Interviewer: The target is a bacterial transcriptional regulator of the BolA protein family.

Target sequence: MAMQAQEIEDLIRAEFPNAKITITDLAGDGNHYAAEVIDESFKGKNRVQQQRAVYAALKGKMDGSNGELHALALTTKAPD

Starting binder: SNDDDDDSEAARNARIIRILRGMIAFLRRQIRIFRREGAEGGGDDRRAAARLVRFEDRFIASADRLERRLQ

This is the structural model for those sequences.
Amino acid sequence: MAMQAQEIEDLIRAEFPNAKITITDLAGDGNHYAAEVIDESFKGKNRVQQQRAVYAALKGKMDGSNGELHALALTTKAPD
Amino acid sequence: SNDDDDDSEAARNARIIRILRGMIAFLRRQIRIFRREGAEGGGDDRRAAARLVRFEDRFIASADRLERRLQ
């Protein structure tokens, strides 16, 4: 069963309570998402470190043959 | 009729293909960045880059499948 945009946002917000989070269902099919996450905790981290932290918040739902999140294009950055 | 429905679906699918192709280009750029930074960062960075490649492949497969429907 495909993961809904609100579920993705909820998981990220649980780990980053003050983040600015934007989730877009690119094809309207629950399978192709773009996400932007802007959070204070990303200051001083490179993009790999930032994305690793966000993927950890998704708690493995992207992994394996039954991964609920099929495809994600993730952008992360620190706030200005 | 089927023809009307097919034309509307084709127009919708063409729009989605353009969006997916844009995301493929974005992911290719991110993979390049991650490989450059990841060469300095070790195994966790390699897993992160591999994840991006898997996502790019899935966007490509979906876009290719929709393109075949337009033919």
């Amino acid at each position: 069963m495909a993961m809904q945009a609100q579920e993705i946002e909820d998981l990220i917000r649980a780990e980053f309570p003050n983040a600015k989070i934007t989730i877009t269902d690119l094809a309207g099919d629950g399978n192709h998402y773009a996400a932007e996450v802007i959070d204070e905790s990303f200051k001083g981290k490179n993009r790999v470190q930032q994305q690793r932290a966000v993927y950890a918040a998704l708690k493995g739902k992207m992994d394996g043959s039954n991964g609920e999140l099929h495809a994600l294009a993730l952008t992360t950055k620190a706030p200005d | 009729s089927n023809d009307d429905d097919d034309d509307s679906e084709a127009a919708r699918n063409a729009r989605i293909i353009r969006i997916l192709r844009g995301m493929i280009a974005f992911l290719r750029r991110q993979i390049r960045i991650f490989r450059r930074e990841g060469a300095e960062g070790g195994g966790d960075d390699r897993r992160a880059a591999a994840r991006l490649v898997r996502f790019e492949d899935r966007f490509i497969a979906s876009a290719d499948r929709l393109e075949r429907r337009l033919q």

Designer: Every structure and binding outcome here comes from computation, not measurement.

Interviewer: What is the expected affinity change for a binder carrying L27S and L52Y?

Designer: A decrease. L27 on the binder's first helix rests against target A73, while L52 on its second helix grazes target Q51 and Y55. The variant has no reliable modelled pose. Lost hydrophobic contact or added bulk could be responsible, and the starting design remains our reference.

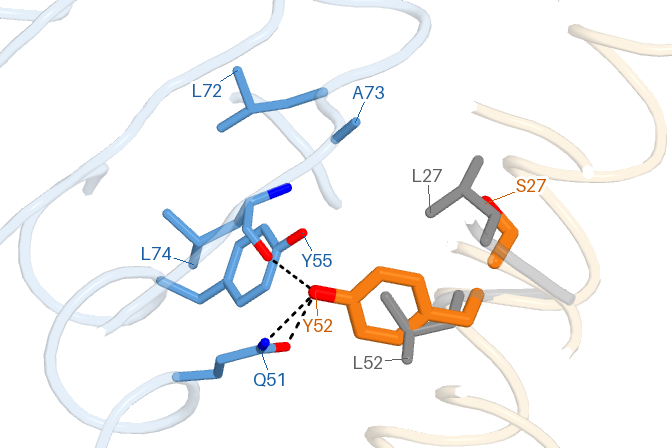
Binder L27S and L52Y near target Q51, Y55 and A73, with old side chains gray, new ones orange and target residues blue. The close-ups each come from a single predicted structure, whose polar contacts are dashed; the text follows the consensus of the predictions, so the two can differ.

Interviewer: For binding, is E37S an upgrade or a downgrade?

Designer: Neither; it is predicted to be a sideways move. The binder's glutamate only brushes target N46 and V48. Serine hydrogen-bonds to target R52, but that arginine loses its salt bridge with binder D44. The changes may cancel, and the reference stays.

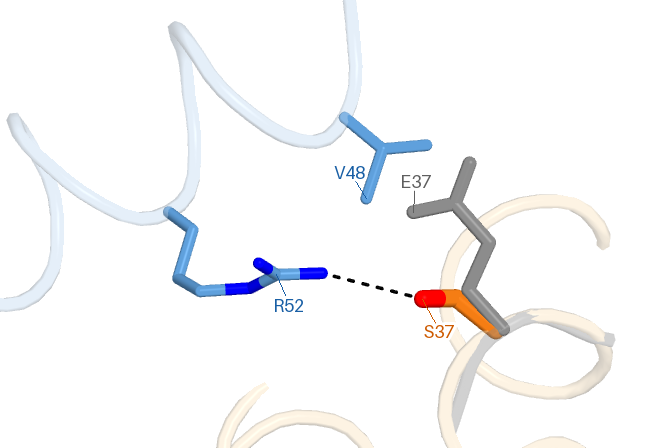
Binder E37S beside target V48 and R52, with the old binder laid onto the new pose.

Interviewer: Could E37D cost the binder some of its grip?

Designer: No, the modelled grip stays about as before. Aspartate keeps the charge on a shorter side chain and just reaches target V48. Binder R54 gains a salt bridge to target D63, while binder F59 loses contact with target A73. The reference keeps E37.

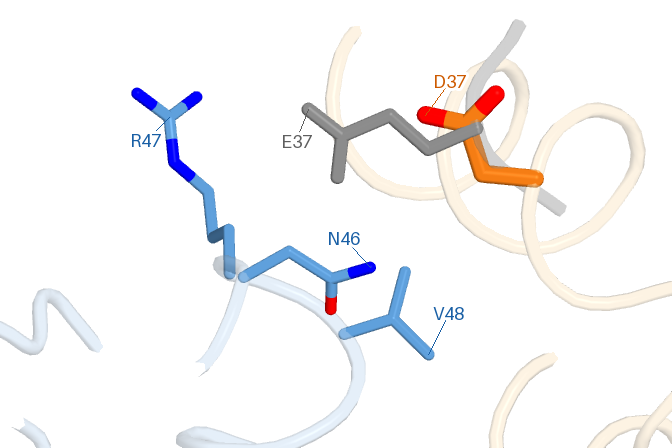
Binder E37D near target N46, R47 and V48.

Interviewer: How is affinity expected to change with A48Q and F59Y?

Designer: It falls. Binder A48 has no steady partner, whereas F59 sits against target L26, H32, A71 and A73. An added hydroxyl may suit that largely nonpolar patch poorly, but with two replacements and no dependable pose, the cause is open. Neither is kept.

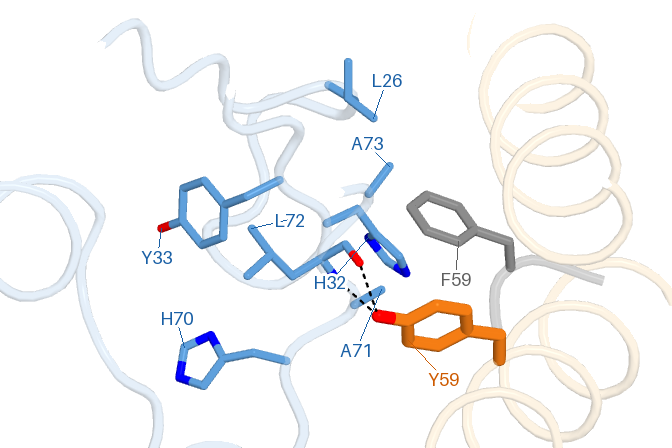
Binder F59Y with target L26, H32, A71 and A73.

Interviewer: Is F26Y with R51Y an upgrade or a downgrade?

Designer: A predicted upgrade, and both enter the reference. Binder F26 lies against target A73; tyrosine instead touches target L74 and hydrogen-bonds to its backbone and to target Q51. At binder position 51, arginine leans on target Y55 and M62, while tyrosine contacts target M62 and D63, hydrogen-bonding to the latter. Each tyrosine offers a ring for packing and a polar tip, though this step cannot divide the credit.

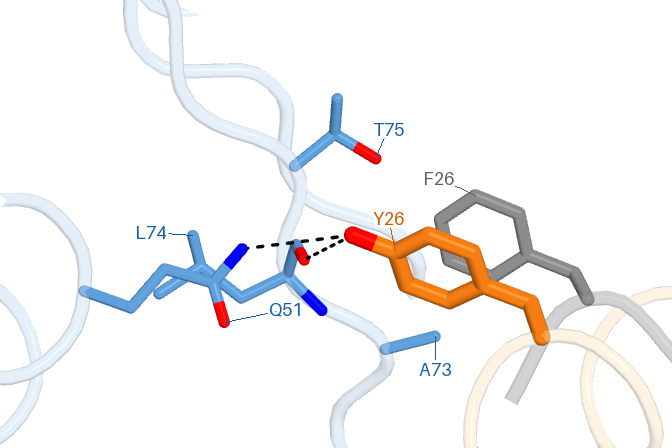
Binder F26Y among target Q51, A73, L74 and T75.

Interviewer: Could the reversal Y51R, on its own, cost some grip?

Designer: Yes, the predicted grip loosens. Arginine still touches target M62 but gives up the packing and hydrogen bond with target D63. Binder R54 also loses its bond to the backbone of target M62. Y51 therefore appears to contribute in this setting, and it stays.

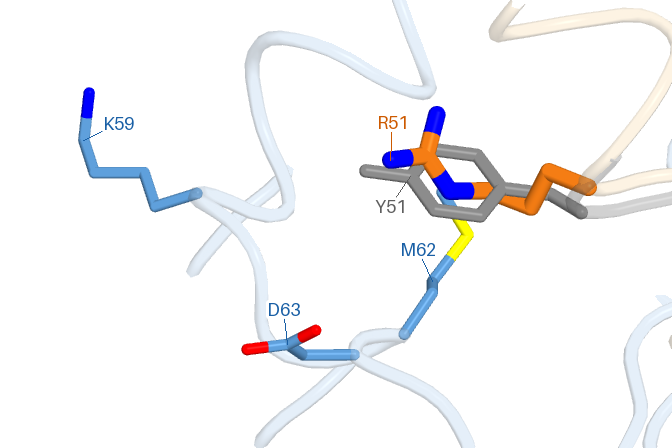
Binder Y51R near target K59, M62 and D63.

Interviewer: What affinity change is expected from L52Y alone?

Designer: A decrease, so leucine remains. Both side chains contact target Y55, and tyrosine adds hydrogen bonds to target Q51 and Y55. However, binder Q30 loses its bonds to target R47 and Q51, and binder A48 parts from target Y55. The larger ring may win its bonds at its neighbours' expense.

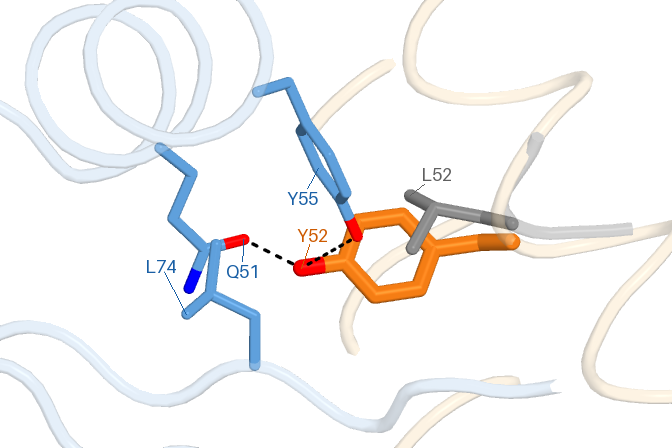
Binder L52Y with target Q51, Y55 and L74.

Interviewer: Does F55L come out as an upgrade or a downgrade?

Designer: A large predicted downgrade, and it is dropped. Binder F55 reaches from the second helix to target M62, H70, A71 and L72. With leucine, the binder cannot be placed with confidence. Hydrophobic character alone seems insufficient here, perhaps because leucine lacks the ring's reach and flat shape.

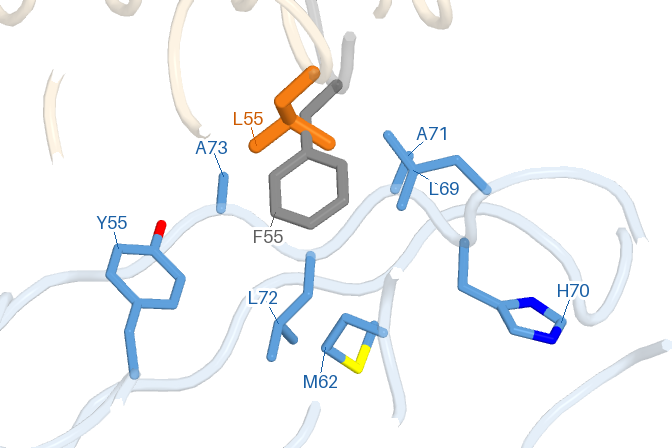
Binder F55L among target M62, H70, A71 and L72.

Interviewer: Could F34Y with E40H weaken the hold on the target?

Designer: Yes, the computed hold weakens, leaving the reference unchanged. Binder F34 nestles against target V48, Q51 and Y55. Tyrosine keeps the valine contact and hydrogen-bonds to target Q51, but leaves target Y55, and binder Q30 again loses both bonds. Binder position 40 has no steady contact either way, so F34Y is the likelier cause, though it is not isolated.

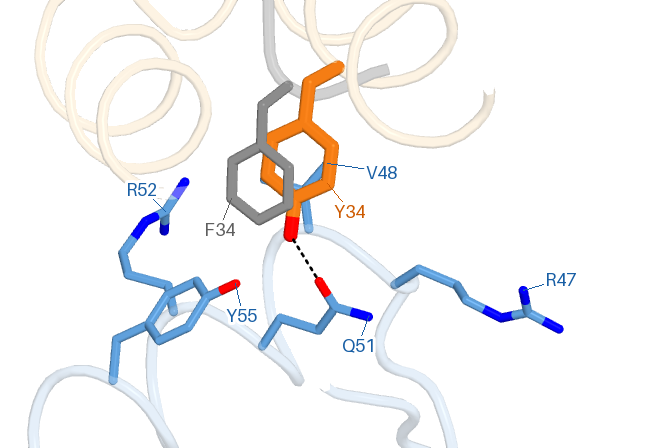
Binder F34Y near target R47, V48, Q51 and Y55.

Interviewer: And the expected affinity change for F34L?

Designer: A large decrease. No trustworthy pose emerges once the ring against target V48, Q51 and Y55 is gone. Together with the previous step, this suggests the patch prefers a broad, nonpolar ring. The binder keeps F34.

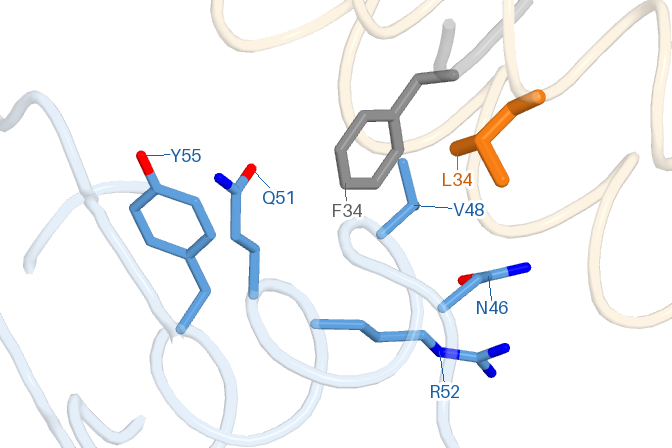
Binder F34L with target V48, Q51 and Y55.

Interviewer: Is pairing I19E with Y51R an upgrade or a downgrade?

Designer: A downgrade in the prediction, so neither is adopted. Binder I19 lies against target L26, which glutamate hardly reaches, and arginine again forfeits the bond to target D63. A charge is generally a poor partner for leucine, but Y51R is unfavorable by itself, so the share of I19E is unknown.

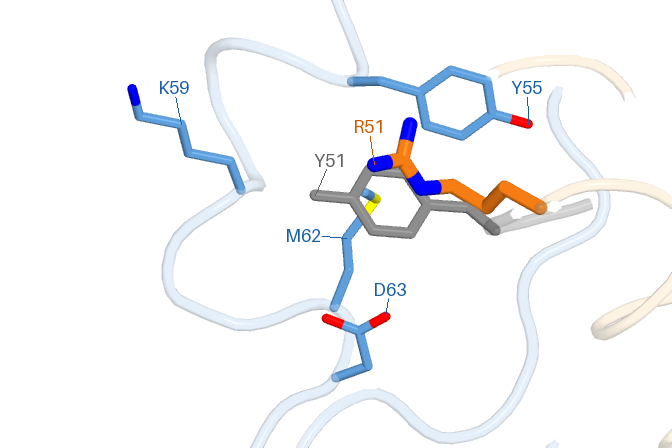
Binder Y51R beside target Y55, K59, M62 and D63.

Interviewer: Could Y51H with F59S cost the binder some grip?

Designer: No, the predicted grip is much the same. Histidine retains target M62 but not D63. Serine only skims target H32 and A71, where phenylalanine also covers target L26, L72 and A73. Binder L20 and M23 pick up contacts on that patch, which may compensate, although the contacts do not fully explain the tolerance. The reference stands.

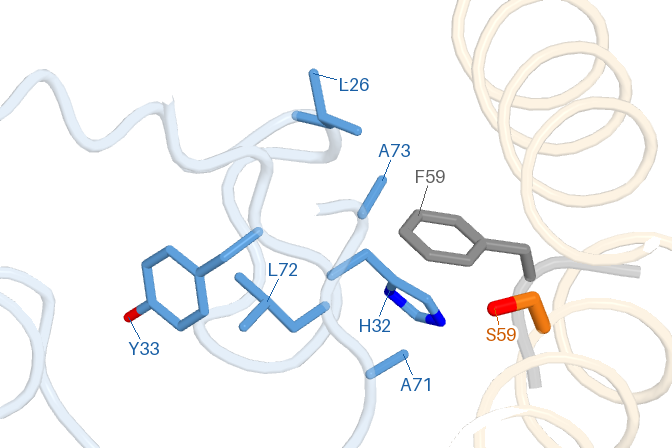
Binder F59S near target L26, H32, A71 and A73.

Interviewer: What is L52I expected to do to affinity?

Designer: Increase it, and I52 joins the reference. Both isomers touch target Y55, so the visible gains lie elsewhere. Binder Y51 now meets target Y55, binder D45 settles against target R52, and binder R12 hydrogen-bonds to the backbone of target A27. Branching closer to the backbone may subtly change how the helices sit.

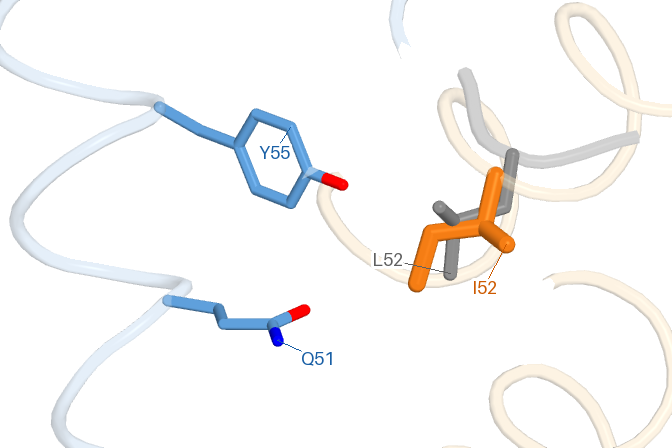
Binder L52I with target Q51 and Y55.

Interviewer: For binding, is D45W an upgrade or a downgrade?

Designer: A computed upgrade, and it is carried forward. Yet the aspartate, early in the binder's second helix, forms a salt bridge with target R52, while tryptophan merely brushes target V48 and R52. The backbone of binder G42 gains a hydrogen bond to that arginine, but the contacts offer no clear explanation.

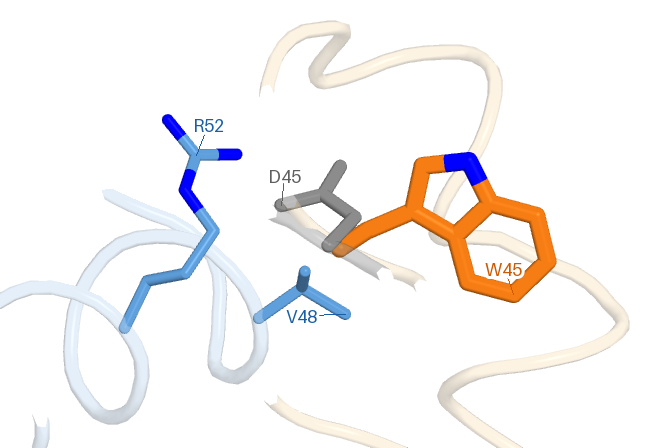
Binder D45W beside target V48 and R52.

Interviewer: Could I52L with F55Y loosen the grip?

Designer: Yes, the modelled grip loosens sharply, and both are discarded. Binder I52 contacts target Y55, and binder F55 contacts target M62, H70, A71 and L72; the variant has no convincing pose. I52L undoes an earlier gain, and the new hydroxyl may be hard to accommodate, but their effects cannot be separated.

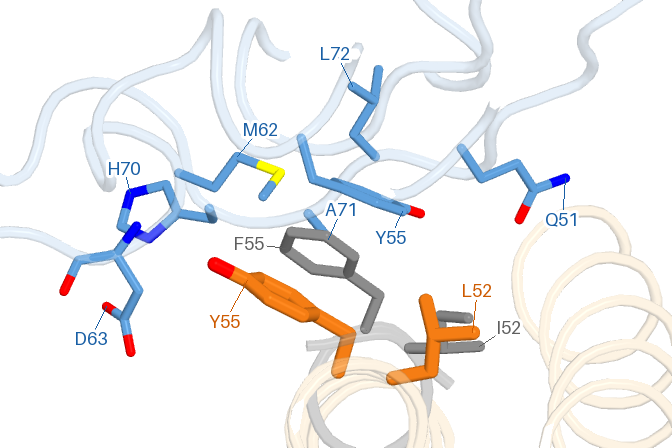
Binder F55Y and I52L among target Y55, M62, H70, A71 and L72.

Interviewer: What is the expected affinity change for W45L with E56A?

Designer: An increase, making this the reference. Leucine fits against target V48, which tryptophan only grazes. Binder F34 gains contact with target R47, and binder E37 meets target N46 and hydrogen-bonds to the backbone of target R47. A smaller hydrophobic residue may let this end sit closer. Binder position 56 has no steady contact before or after, but alanine favors helices and could help indirectly.

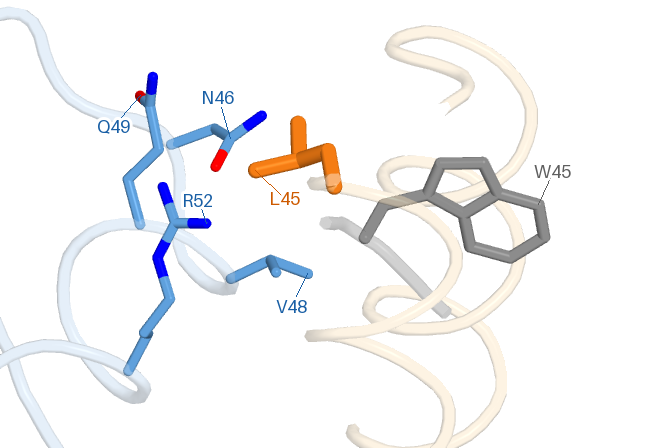
Binder W45L near target N46, V48, Q49 and R52, with the old binder laid onto the new pose.

Interviewer: Is Y51E with I52L an upgrade or a downgrade?

Designer: Neither; predicted binding is about level. Glutamate replaces the hydrogen bond to target D63 with a nearby like charge. Leucine keeps isoleucine's contacts with target V48, Q51 and Y55, but not R52. Possibly offsetting this, binder M23 regains target L26, and binder Y26 bonds again to the backbone of target L74. The pair is not adopted.

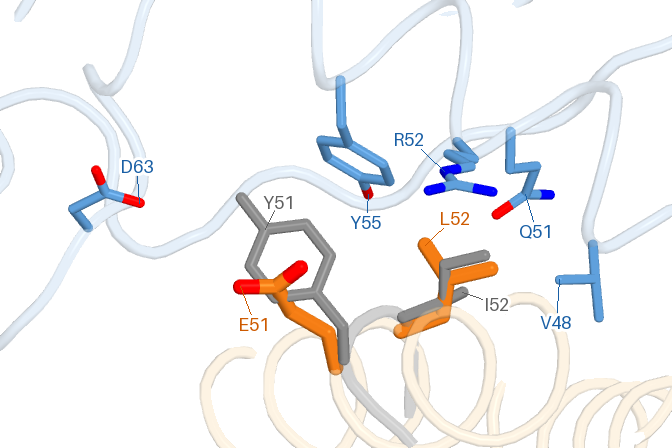
Binder I52L and Y51E with target V48, Q51, R52, Y55 and D63.

Interviewer: Could F55Q cost the binder some of its grip?

Designer: No, the predicted grip holds roughly steady, and F55 stays. In this reference the ring touches target Y55 and M62, no longer target H70, A71 and L72, and glutamine reaches the same two partners. That altered setting may explain why glutamine is tolerated where the earlier leucine is not.

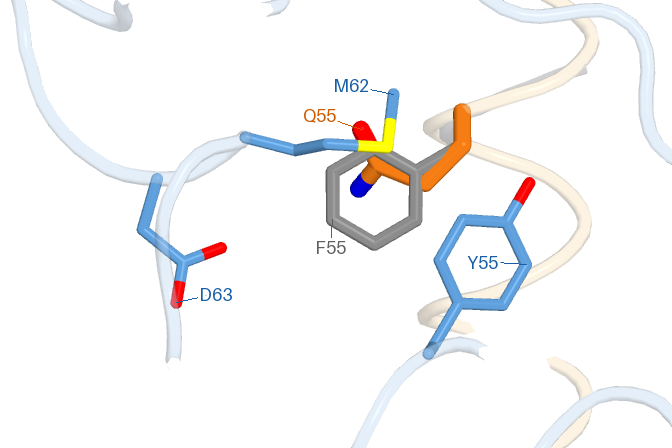
Binder F55Q near target Y55, M62 and D63.

Interviewer: Which design comes out best overall?

Designer: The one carrying F26Y, D45L, R51Y, L52I and E56A. It is predicted to bind far better than the start, with a confidently modelled interface.

Final binder: SNDDDDDSEAARNARIIRILRGMIAYLRRQIRIFRREGAEGGGDLRRAAAYIVRFADRFIASADRLERRLQ

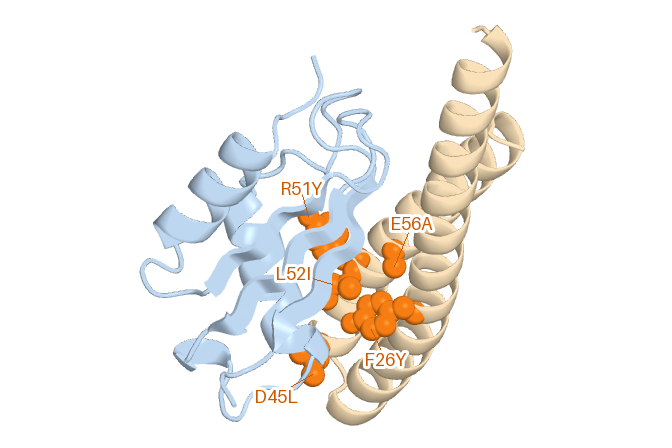
The whole final complex, with the target pale blue, the binder pale orange and side chains that differ from the start as orange spheres.

Interviewer: What does this target want from a binder?

Designer: The predictions favor well-fitted hydrophobic side chains bordered by hydrogen bonds. Around target V48, Q51 and Y55, that means phenylalanine at binder position 34 and isoleucine at 52. Leucine at binder position 45 meets target V48, though its gain comes paired with E56A. Binder F55 covers target Y55 and M62, and binder F59 covers the patch around target L26, H32 and A73. Among the polar contacts, binder Y51 bonds to target D63, binder Y26 to target T75, and binder Q30 and E37 to target R47.

The predictions argue against leucine at binder position 34 or 55, tyrosine at 52 and arginine at 51. Tyrosine at 34, 55 or 59 also fares poorly, though always alongside another replacement. Some tolerance exists: S59 with H51, E51 with L52, and Q55 each leave predicted binding about level in their own settings. Judge any added hydrogen bond by what happens to the contacts around it.